# Designing a nanobody against ribosomal protein uS8

The target was small ribosomal subunit protein uS8 from Candidatus Liptonbacteria.

Target sequence: MYYDLLARIQNAERAGKESVIGRFSKLSFAVARILKDEGYVGEVHKKSVGKLDHIEIRLLKGAKARAITGFKIISKPSRRLYVTAQNLRSVRQGHGTAVISTSKGVMTGKEAKKNNIGGEYLFEVW

Starting nanobody, numbered sequentially along the chain: QVQLQESGGGLVQAGGSLRLSCAASGSISSIKAMGWYRQAPGKEREQVAGILPDGLFGYADSVKGRFTISRDNDTVYLQMNSLKPEDTAVYYCAAGLSDDLYDESGMDYWGQGTQVTVSS

Folding the sequences together gives this model.
Amino acid sequence: MYYDLLARIQNAERAGKESVIGRFSKLSFAVARILKDEGYVGEVHKKSVGKLDHIEIRLLKGAKARAITGFKIISKPSRRLYVTAQNLRSVRQGHGTAVISTSKGVMTGKEAKKNNIGGEYLFEVW
Amino acid sequence: QVQLQESGGGLVQAGGSLRLSCAASGSISSIKAMGWYRQAPGKEREQVAGILPDGLFGYADSVKGRFTISRDNDTVYLQMNSLKPEDTAVYYCAAGLSDDLYDESGMDYWGQGTQVTVSS
Repeated sequence: MYYDLLARIQNAERAGKESVIGRFSKLSFAVARILKDEGYVGEVHKKSVGKLDHIEIRLLKGAKARAITGFKIISKPSRRLYVTAQNLRSVRQGHGTAVISTSKGVMTGKEAKKNNIGGEYLFEVW
Repeated sequence: QVQLQESGGGLVQAGGSLRLSCAASGSISSIKAMGWYRQAPGKEREQVAGILPDGLFGYADSVKGRFTISRDNDTVYLQMNSLKPEDTAVYYCAAGLSDDLYDESGMDYWGQGTQVTVSS
């Protein structure tokens, strides 16, 4: 589900677009907010058009933008993968971000390690 | 050539615990994935749990929360808690040269199996 969102953001950044629209889910929204907090995207809004909920993500521009150059899906519905806090490691020598689903919510690998909590290893982005 | 030796199987009452061990020996430097499979009578063999060298691990839904896989060098453990009669099976250790935990065909080496029997 959020896999499509990651691809849409990357493609939209390469095309020079100002925003991306995706389907809303609690997981997709949590992922988008982490991308904002980590500097990959701008403001993230939940929007409703009739009965359908959407996520609108504004893209960052200029020299300040930390564009998504790549991502790797780790855990998938058919192949769920987990990690302990002990085995969390930096992504791309500290230049990327791991996203972990934990019992305390979806968070970055850095946050999960600081909280000494493991979880489902969702994806890496850089 | 890699040899895998399981131990720790046996008979246990429902609600009990067992710890399985699998020691790998031989030409082990290229092993990537290690894990546990099980086969109950009349059923297909199914994955139970697997682990990679970088510490990523996975479980079948039927054992999640009850079983814990761990790895110490070339020995893999399966801690089995809250055992149910449905867990009765022959448990096989497997090791693969691929880093895909969920591809049984990618498992290149197999142990002879250890019986786990859970009584009501």

All structures and binding outcomes here were computed predictions, and none was measured in an experiment.

## Round 1: Leu56→Phe/Leu101→Gly

Swapped into the starting design, Leu56→Phe/Leu101→Gly was predicted to impair binding severely. Leu56 in CDR2 had rested against the target's Val83 and Tyr121, and Leu101 in CDR3 against its Leu81. The variant could not be placed reliably. Added bulk at 56 or the lost side chain at 101 could have been responsible, but the pair did not separate them.

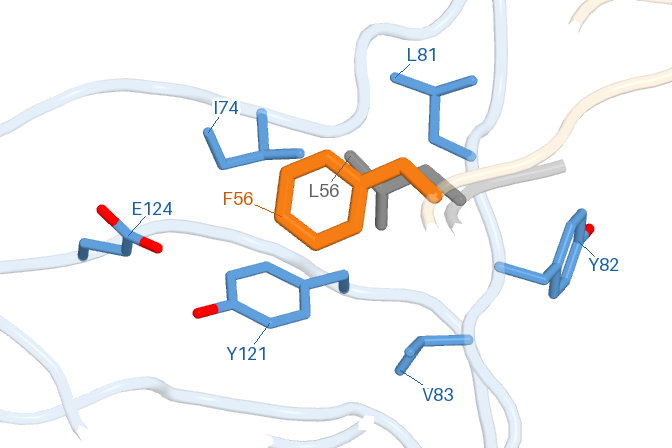
Leu56→Phe, with the old side chain gray, the new one orange and target residues, including Val83 and Tyr121, blue. Dashes in these pictures mark polar contacts in a single prediction; some don't hold up in repeat predictions, and the text doesn't count them.

## Round 2: Gly58→Asn

Owing to Gly58→Asn, the modelled complex strengthened greatly, and this became the running best. The CDR2 glycine had grazed the target's Arg80 and Tyr82, and asparagine added only a light touch on Leu81.

The larger changes lay elsewhere. Binder Leu56 traded target Val83 for Ile74, and binder Tyr59 settled against target Tyr82. Framework Lys64 lost its hydrogen bond to that tyrosine, and binder Tyr102 left target Leu81. Replacing a flexible glycine may have reseated CDR2.

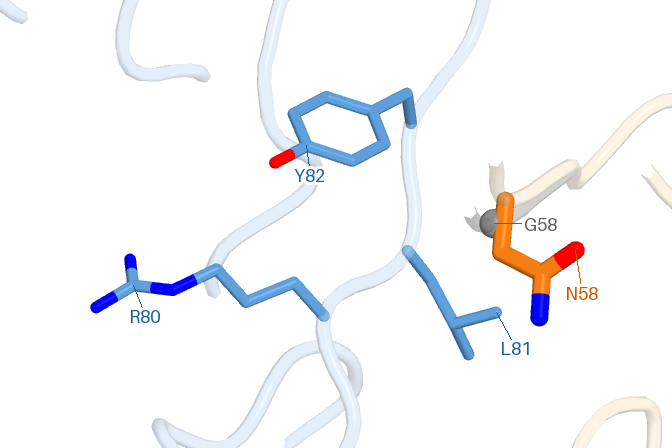
Gly58→Asn beside target Arg80, Leu81 and Tyr82.

## Round 3: Phe57→Val

Relative to the running best, Phe57→Val made the nanobody a far poorer predicted binder. Phe57 in CDR2 had formed a backbone-to-backbone hydrogen bond with target Tyr82 while lying along Tyr82, Val83 and Thr84. With valine, no dependable arrangement emerged. A short, branched side chain probably could not cover that stretch as the ring had.

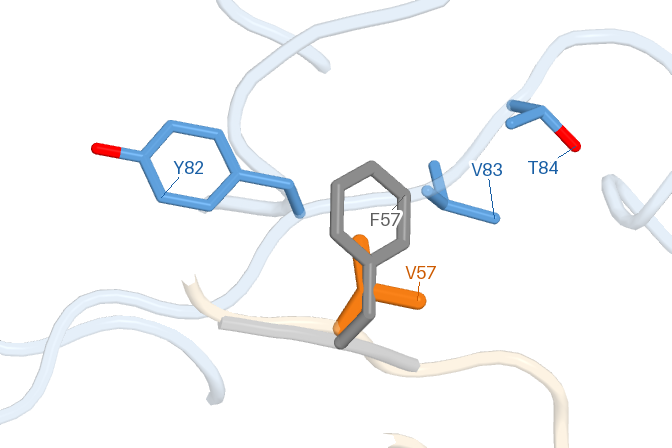
Phe57→Val laid onto the earlier pose, with target Tyr82, Val83 and Thr84.

## Round 4: Phe57→Tyr

For Phe57→Tyr, the computed verdict on binding was unfavorable. Tyrosine kept the backbone hydrogen bond and the packing with target Tyr82 and Val83, but lost Thr84. The ring still fitted, though its added hydroxyl may have suited this setting less well.

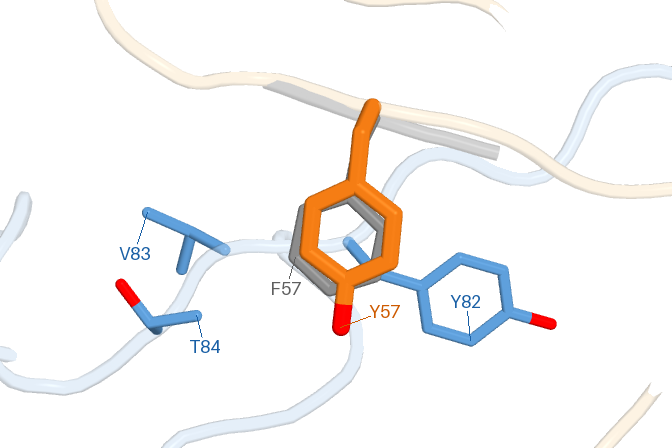
Phe57→Tyr beside target Tyr82, Val83 and Thr84.

## Round 5: Asp54→Tyr

Introduced into the running best, Asp54→Tyr sharply impaired predicted binding. Asp54 in CDR2 had brushed target Asn87 and Arg89, whereas tyrosine brushed only Asn87.

Binder Gln47 and Tyr102 gained hydrogen bonds to target Arg79, and binder Asn58 closed onto target Leu81. However, the salt bridge from binder Asp100 to Arg79 disappeared, as did Tyr102's hydrogen bond to the target's Arg80 backbone and binder Tyr59's packing against target Tyr82. The new contacts apparently did not repay those losses.

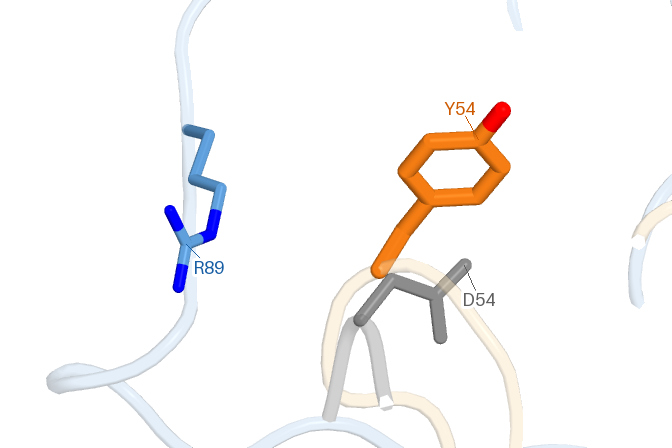
Asp54→Tyr near target Arg89.

## Round 6: Met107→Phe

With Met107→Phe, the complex was predicted to strengthen, and the mutation was carried forward. Neither side chain at this CDR3 position made a lasting contact with the target, so the contacts did not explain the gain. Phenylalanine might have supported the loop from within the nanobody.

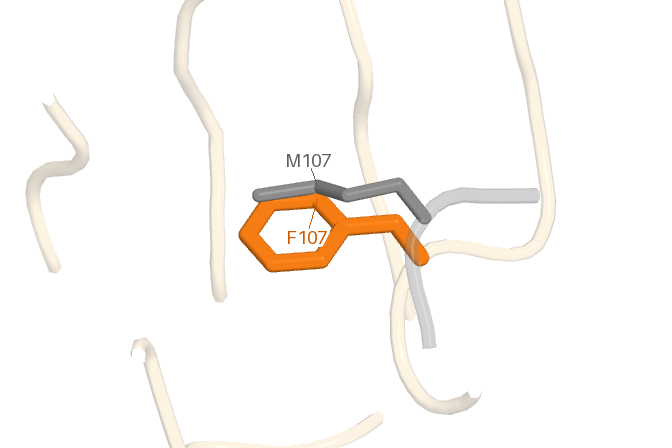
Met107→Phe, with no target residue close enough to draw.

## Round 7: Pro53→Ser

Compared with the running best, Pro53→Ser gave a roughly equivalent predicted binder and was not kept. Neither residue at this CDR2 position engaged the target steadily. Binder Leu56 moved from target Ile74 back to Val83, suggesting that either hydrophobic partner could serve.

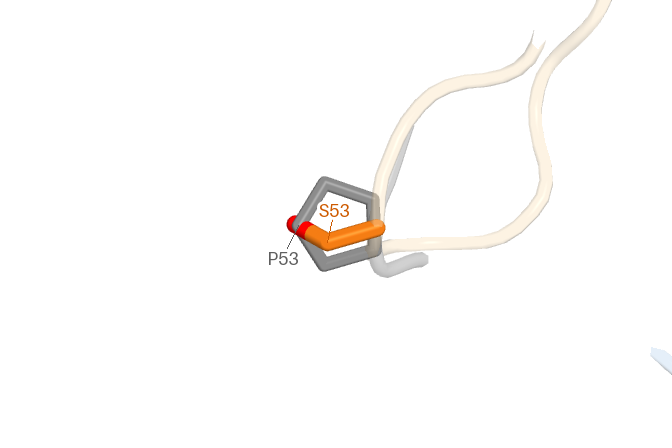
Pro53→Ser, with no target residue near enough to show.

## Round 8: Leu56→Ile

The predicted verdict on Leu56→Ile was unfavorable. Leucine had lain against target Ile74 and Tyr121; isoleucine kept Tyr121 but exchanged Ile74 for Leu81. Since the two are hydrophobic isomers, the cost probably came from shape, with isoleucine branching closer to the backbone.

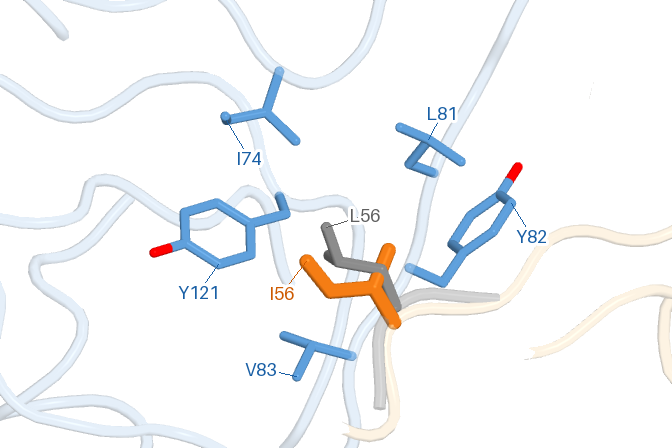
Leu56→Ile among target residues including Ile74, Leu81 and Tyr121.

## Round 9: Leu101→Gln

Placed in the running best, Leu101→Gln greatly impaired modelled binding. By now Leu101 only skimmed target Leu81, and glutamine made no persistent contact. Its CDR3 neighbours lost more: Asp100 gave up its salt bridge to target Arg79, and Tyr102 both its packing and its hydrogen bond with target Arg80. Leucine therefore seemed to help position the residues on either side.

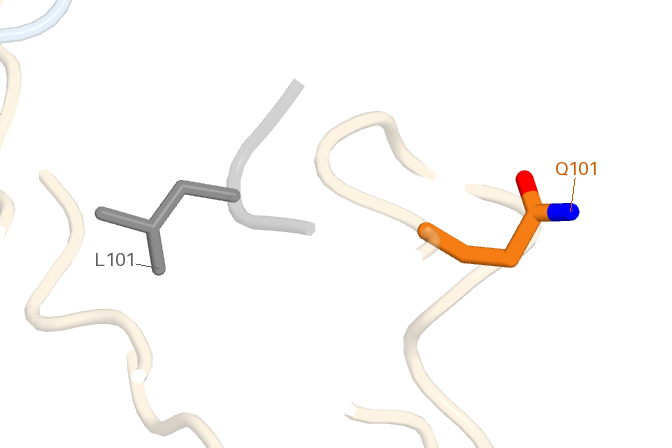
Leu101→Gln, with the old binder laid onto the new pose and no target residue close enough to draw.

## Round 10: Tyr102→Asp

Owing to Tyr102→Asp, the predicted complex weakened drastically. Tyr102 had leaned on target Arg79 and Arg80 and hydrogen-bonded to the Arg80 backbone. The variant found no convincing placement. An acid might look attractive beside two arginines, but it probably could not replace the ring's broad surface and reach.

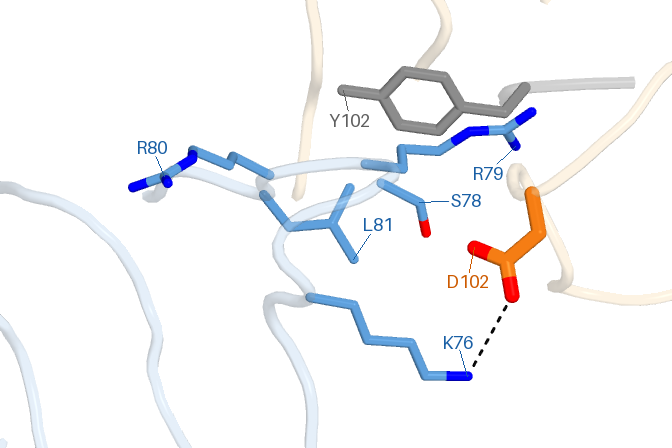
Tyr102→Asp near target residues including Arg79 and Arg80.

## Round 11: Asp100→Ser

Against the running best, Asp100→Ser made a poorer predicted binder. Aspartate had formed the salt bridge with target Arg79, while the short, neutral serine held no steady contact. No other contact changes appeared, which pointed to the charge pair itself as useful.

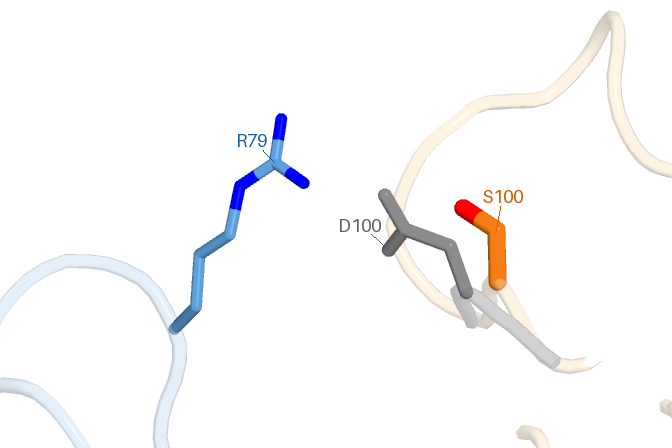
Asp100→Ser beside target Arg79.

## Round 12: Phe57→Trp

For Phe57→Trp, the computed verdict was strongly unfavorable. Phenylalanine's backbone bond and its fit along target Tyr82, Val83 and Thr84 gave way to an uncertain pose. Taken with valine, this suggested a site suited to a single ring, with the indole too bulky.

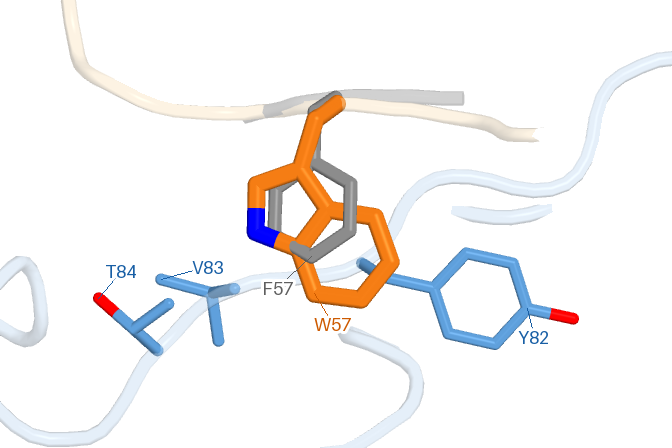
Phe57→Trp with target Tyr82, Val83 and Thr84.

## Round 13: Phe57→Tyr/Tyr59→Ile

Swapped in together, Phe57→Tyr/Tyr59→Ile boosted predicted binding, and both joined the running best. Tyr57 again kept the backbone bond and the packing with target Tyr82 and Val83 while losing Thr84. Tyr59 in CDR2 no longer had a steady target contact by this stage, whereas Ile59 nestled against Tyr82.

Because Phe57→Tyr alone had hurt in round 4, the isoleucine contact was a plausible source of the gain. That round preceded Met107→Phe, however, and Tyr59→Ile was never tested alone.

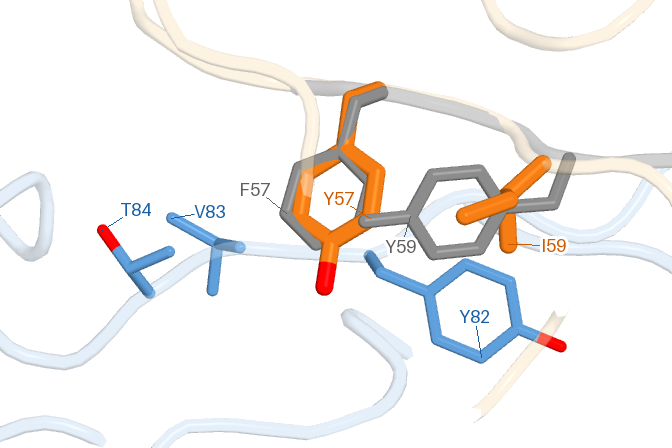
Phe57→Tyr/Tyr59→Ile beside target Tyr82, Val83 and Thr84.

## Round 14: Tyr57→Arg

With Tyr57→Arg, the modelled complex weakened greatly. Tyrosine had hydrogen-bonded to the target's Tyr82 backbone and covered Tyr82 and Val83; the arginine variant could not be positioned with confidence. A flexible, charged chain was presumably a poor substitute for a flat ring, particularly near an arginine-rich target loop.

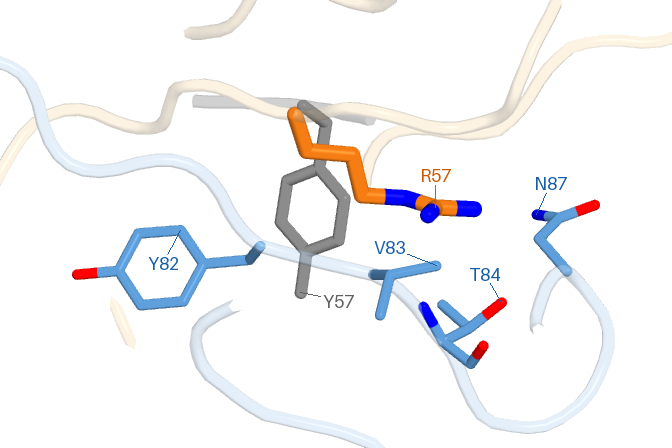
Tyr57→Arg laid onto the earlier pose, with target Tyr82, Val83, Thr84 and Asn87.

## Round 15: Leu56→Tyr/Asp100→Asn

Relative to the running best, Leu56→Tyr/Asp100→Asn gave a much poorer predicted binder. Leu56 had contacted target Ile74 and Tyr121, and Asp100 had paired with target Arg79. No trustworthy pose remained. One mutation added bulk at a hydrophobic patch and the other removed a charge, so either or both could have done the damage.

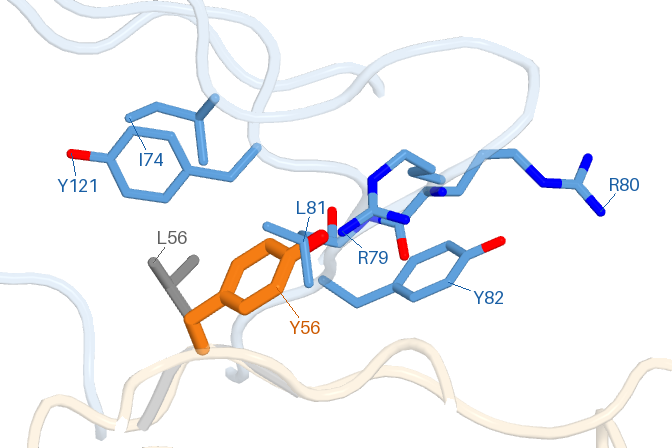
Leu56→Tyr laid onto the earlier pose, among target residues including Ile74 and Tyr121.

## Round 16: Tyr102→Arg

The predicted verdict on Tyr102→Arg was heavily unfavorable. Arginine still lay against target Arg79 but lost tyrosine's packing and hydrogen bond with target Arg80. Binder Asp100 also lost its salt bridge. The extra positive charge may have repelled the target's arginines or competed for Asp100.

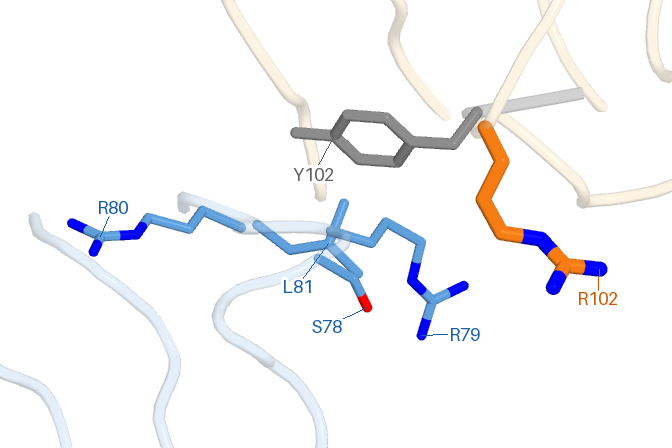
Tyr102→Arg beside target Ser78, Arg79, Arg80 and Leu81.

## Round 17: Ile59→Tyr/Asp100→Asn

Introduced into the running best, Ile59→Tyr/Asp100→Asn severely impaired computed binding. It removed the isoleucine that met target Tyr82 and the charge that paired with target Arg79, leaving no reliable pose. Both variants carrying Asn100 fared badly, consistent with a need for the acid, but neither isolated that mutation.

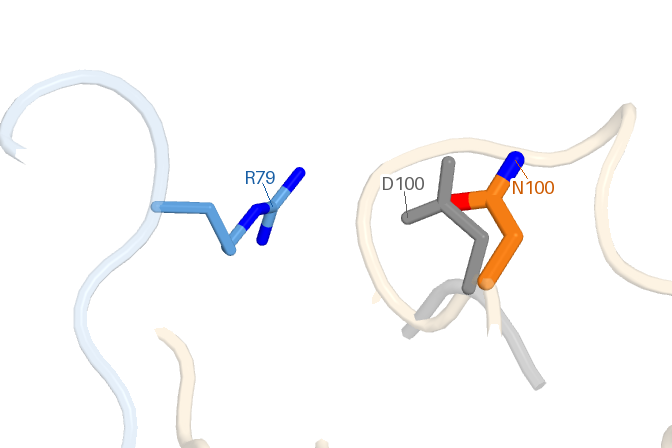
Asp100→Asn beside target Arg79.

## Round 18: Leu56→Pro

Owing to Leu56→Pro, the complex was predicted to weaken. Leucine's contacts with target Ile74 and Tyr121 were replaced by a glancing touch on Tyr82. Proline probably lacked the reach for that patch and may also have constrained the CDR2 backbone.

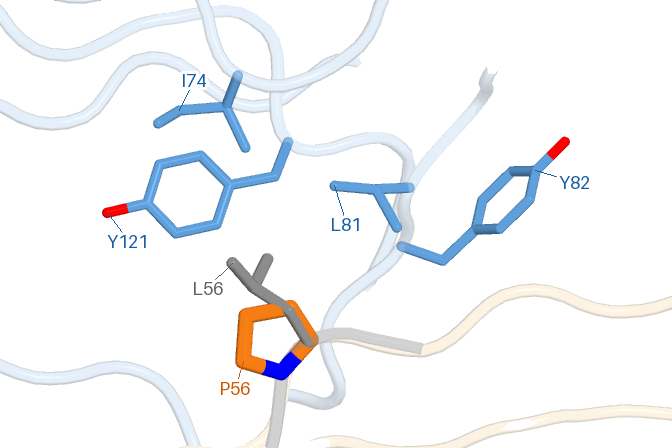
Leu56→Pro with target Ile74, Leu81, Tyr82 and Tyr121.

## The best design and what the target wanted

The best design came from round 13 and carried Gly58→Asn, Met107→Phe and Phe57→Tyr/Tyr59→Ile. It was predicted to bind far better than the start, with a confidently modelled interface.

Final sequence: QVQLQESGGGLVQAGGSLRLSCAASGSISSIKAMGWYRQAPGKEREQVAGILPDGLYNIADSVKGRFTISRDNDTVYLQMNSLKPEDTAVYYCAAGLSDDLYDESGFDYWGQGTQVTVSS

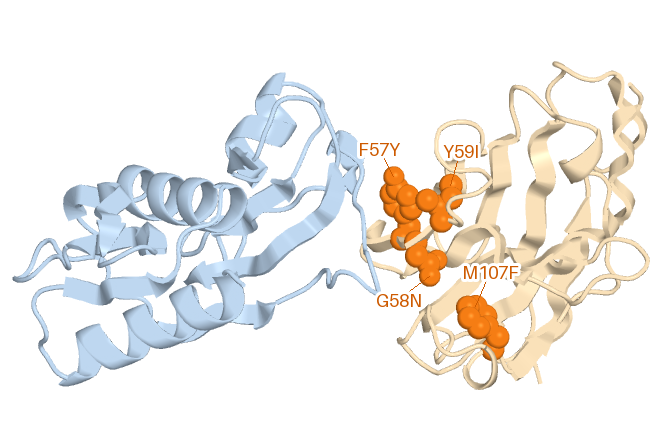
The final complex, with the target pale blue, the binder pale orange and side chains that differ from the start as orange spheres.

The predictions favored a binder that gripped the target's loop from Arg79 to Val83 in two places. In CDR2, they preferred a single aromatic ring at 57, with its backbone bonded to target Tyr82, and leucine at 56 against target Ile74 and Tyr121. Tyr57 was favored only together with Ile59, which met Tyr82, as did framework Lys64, its hydrogen bond present again in the final design. In CDR3, they favored an acid at 100 for target Arg79, and tyrosine at 102 to lie along target Arg79 and Arg80 and bond to the latter's backbone. Binder Asp54, Asn58, Leu101 and Phe107 were preferred despite little or no direct contact, perhaps because they shaped the loops.

On the binder, the predictions argued against valine, tryptophan or arginine at 57, isoleucine or proline at 56, and tyrosine at 54. They also disfavored neutralizing 100, glutamine at 101 and a charge of either sign at 102. Aromatic residues at 56 remained suspect, although they were tried only alongside other mutations.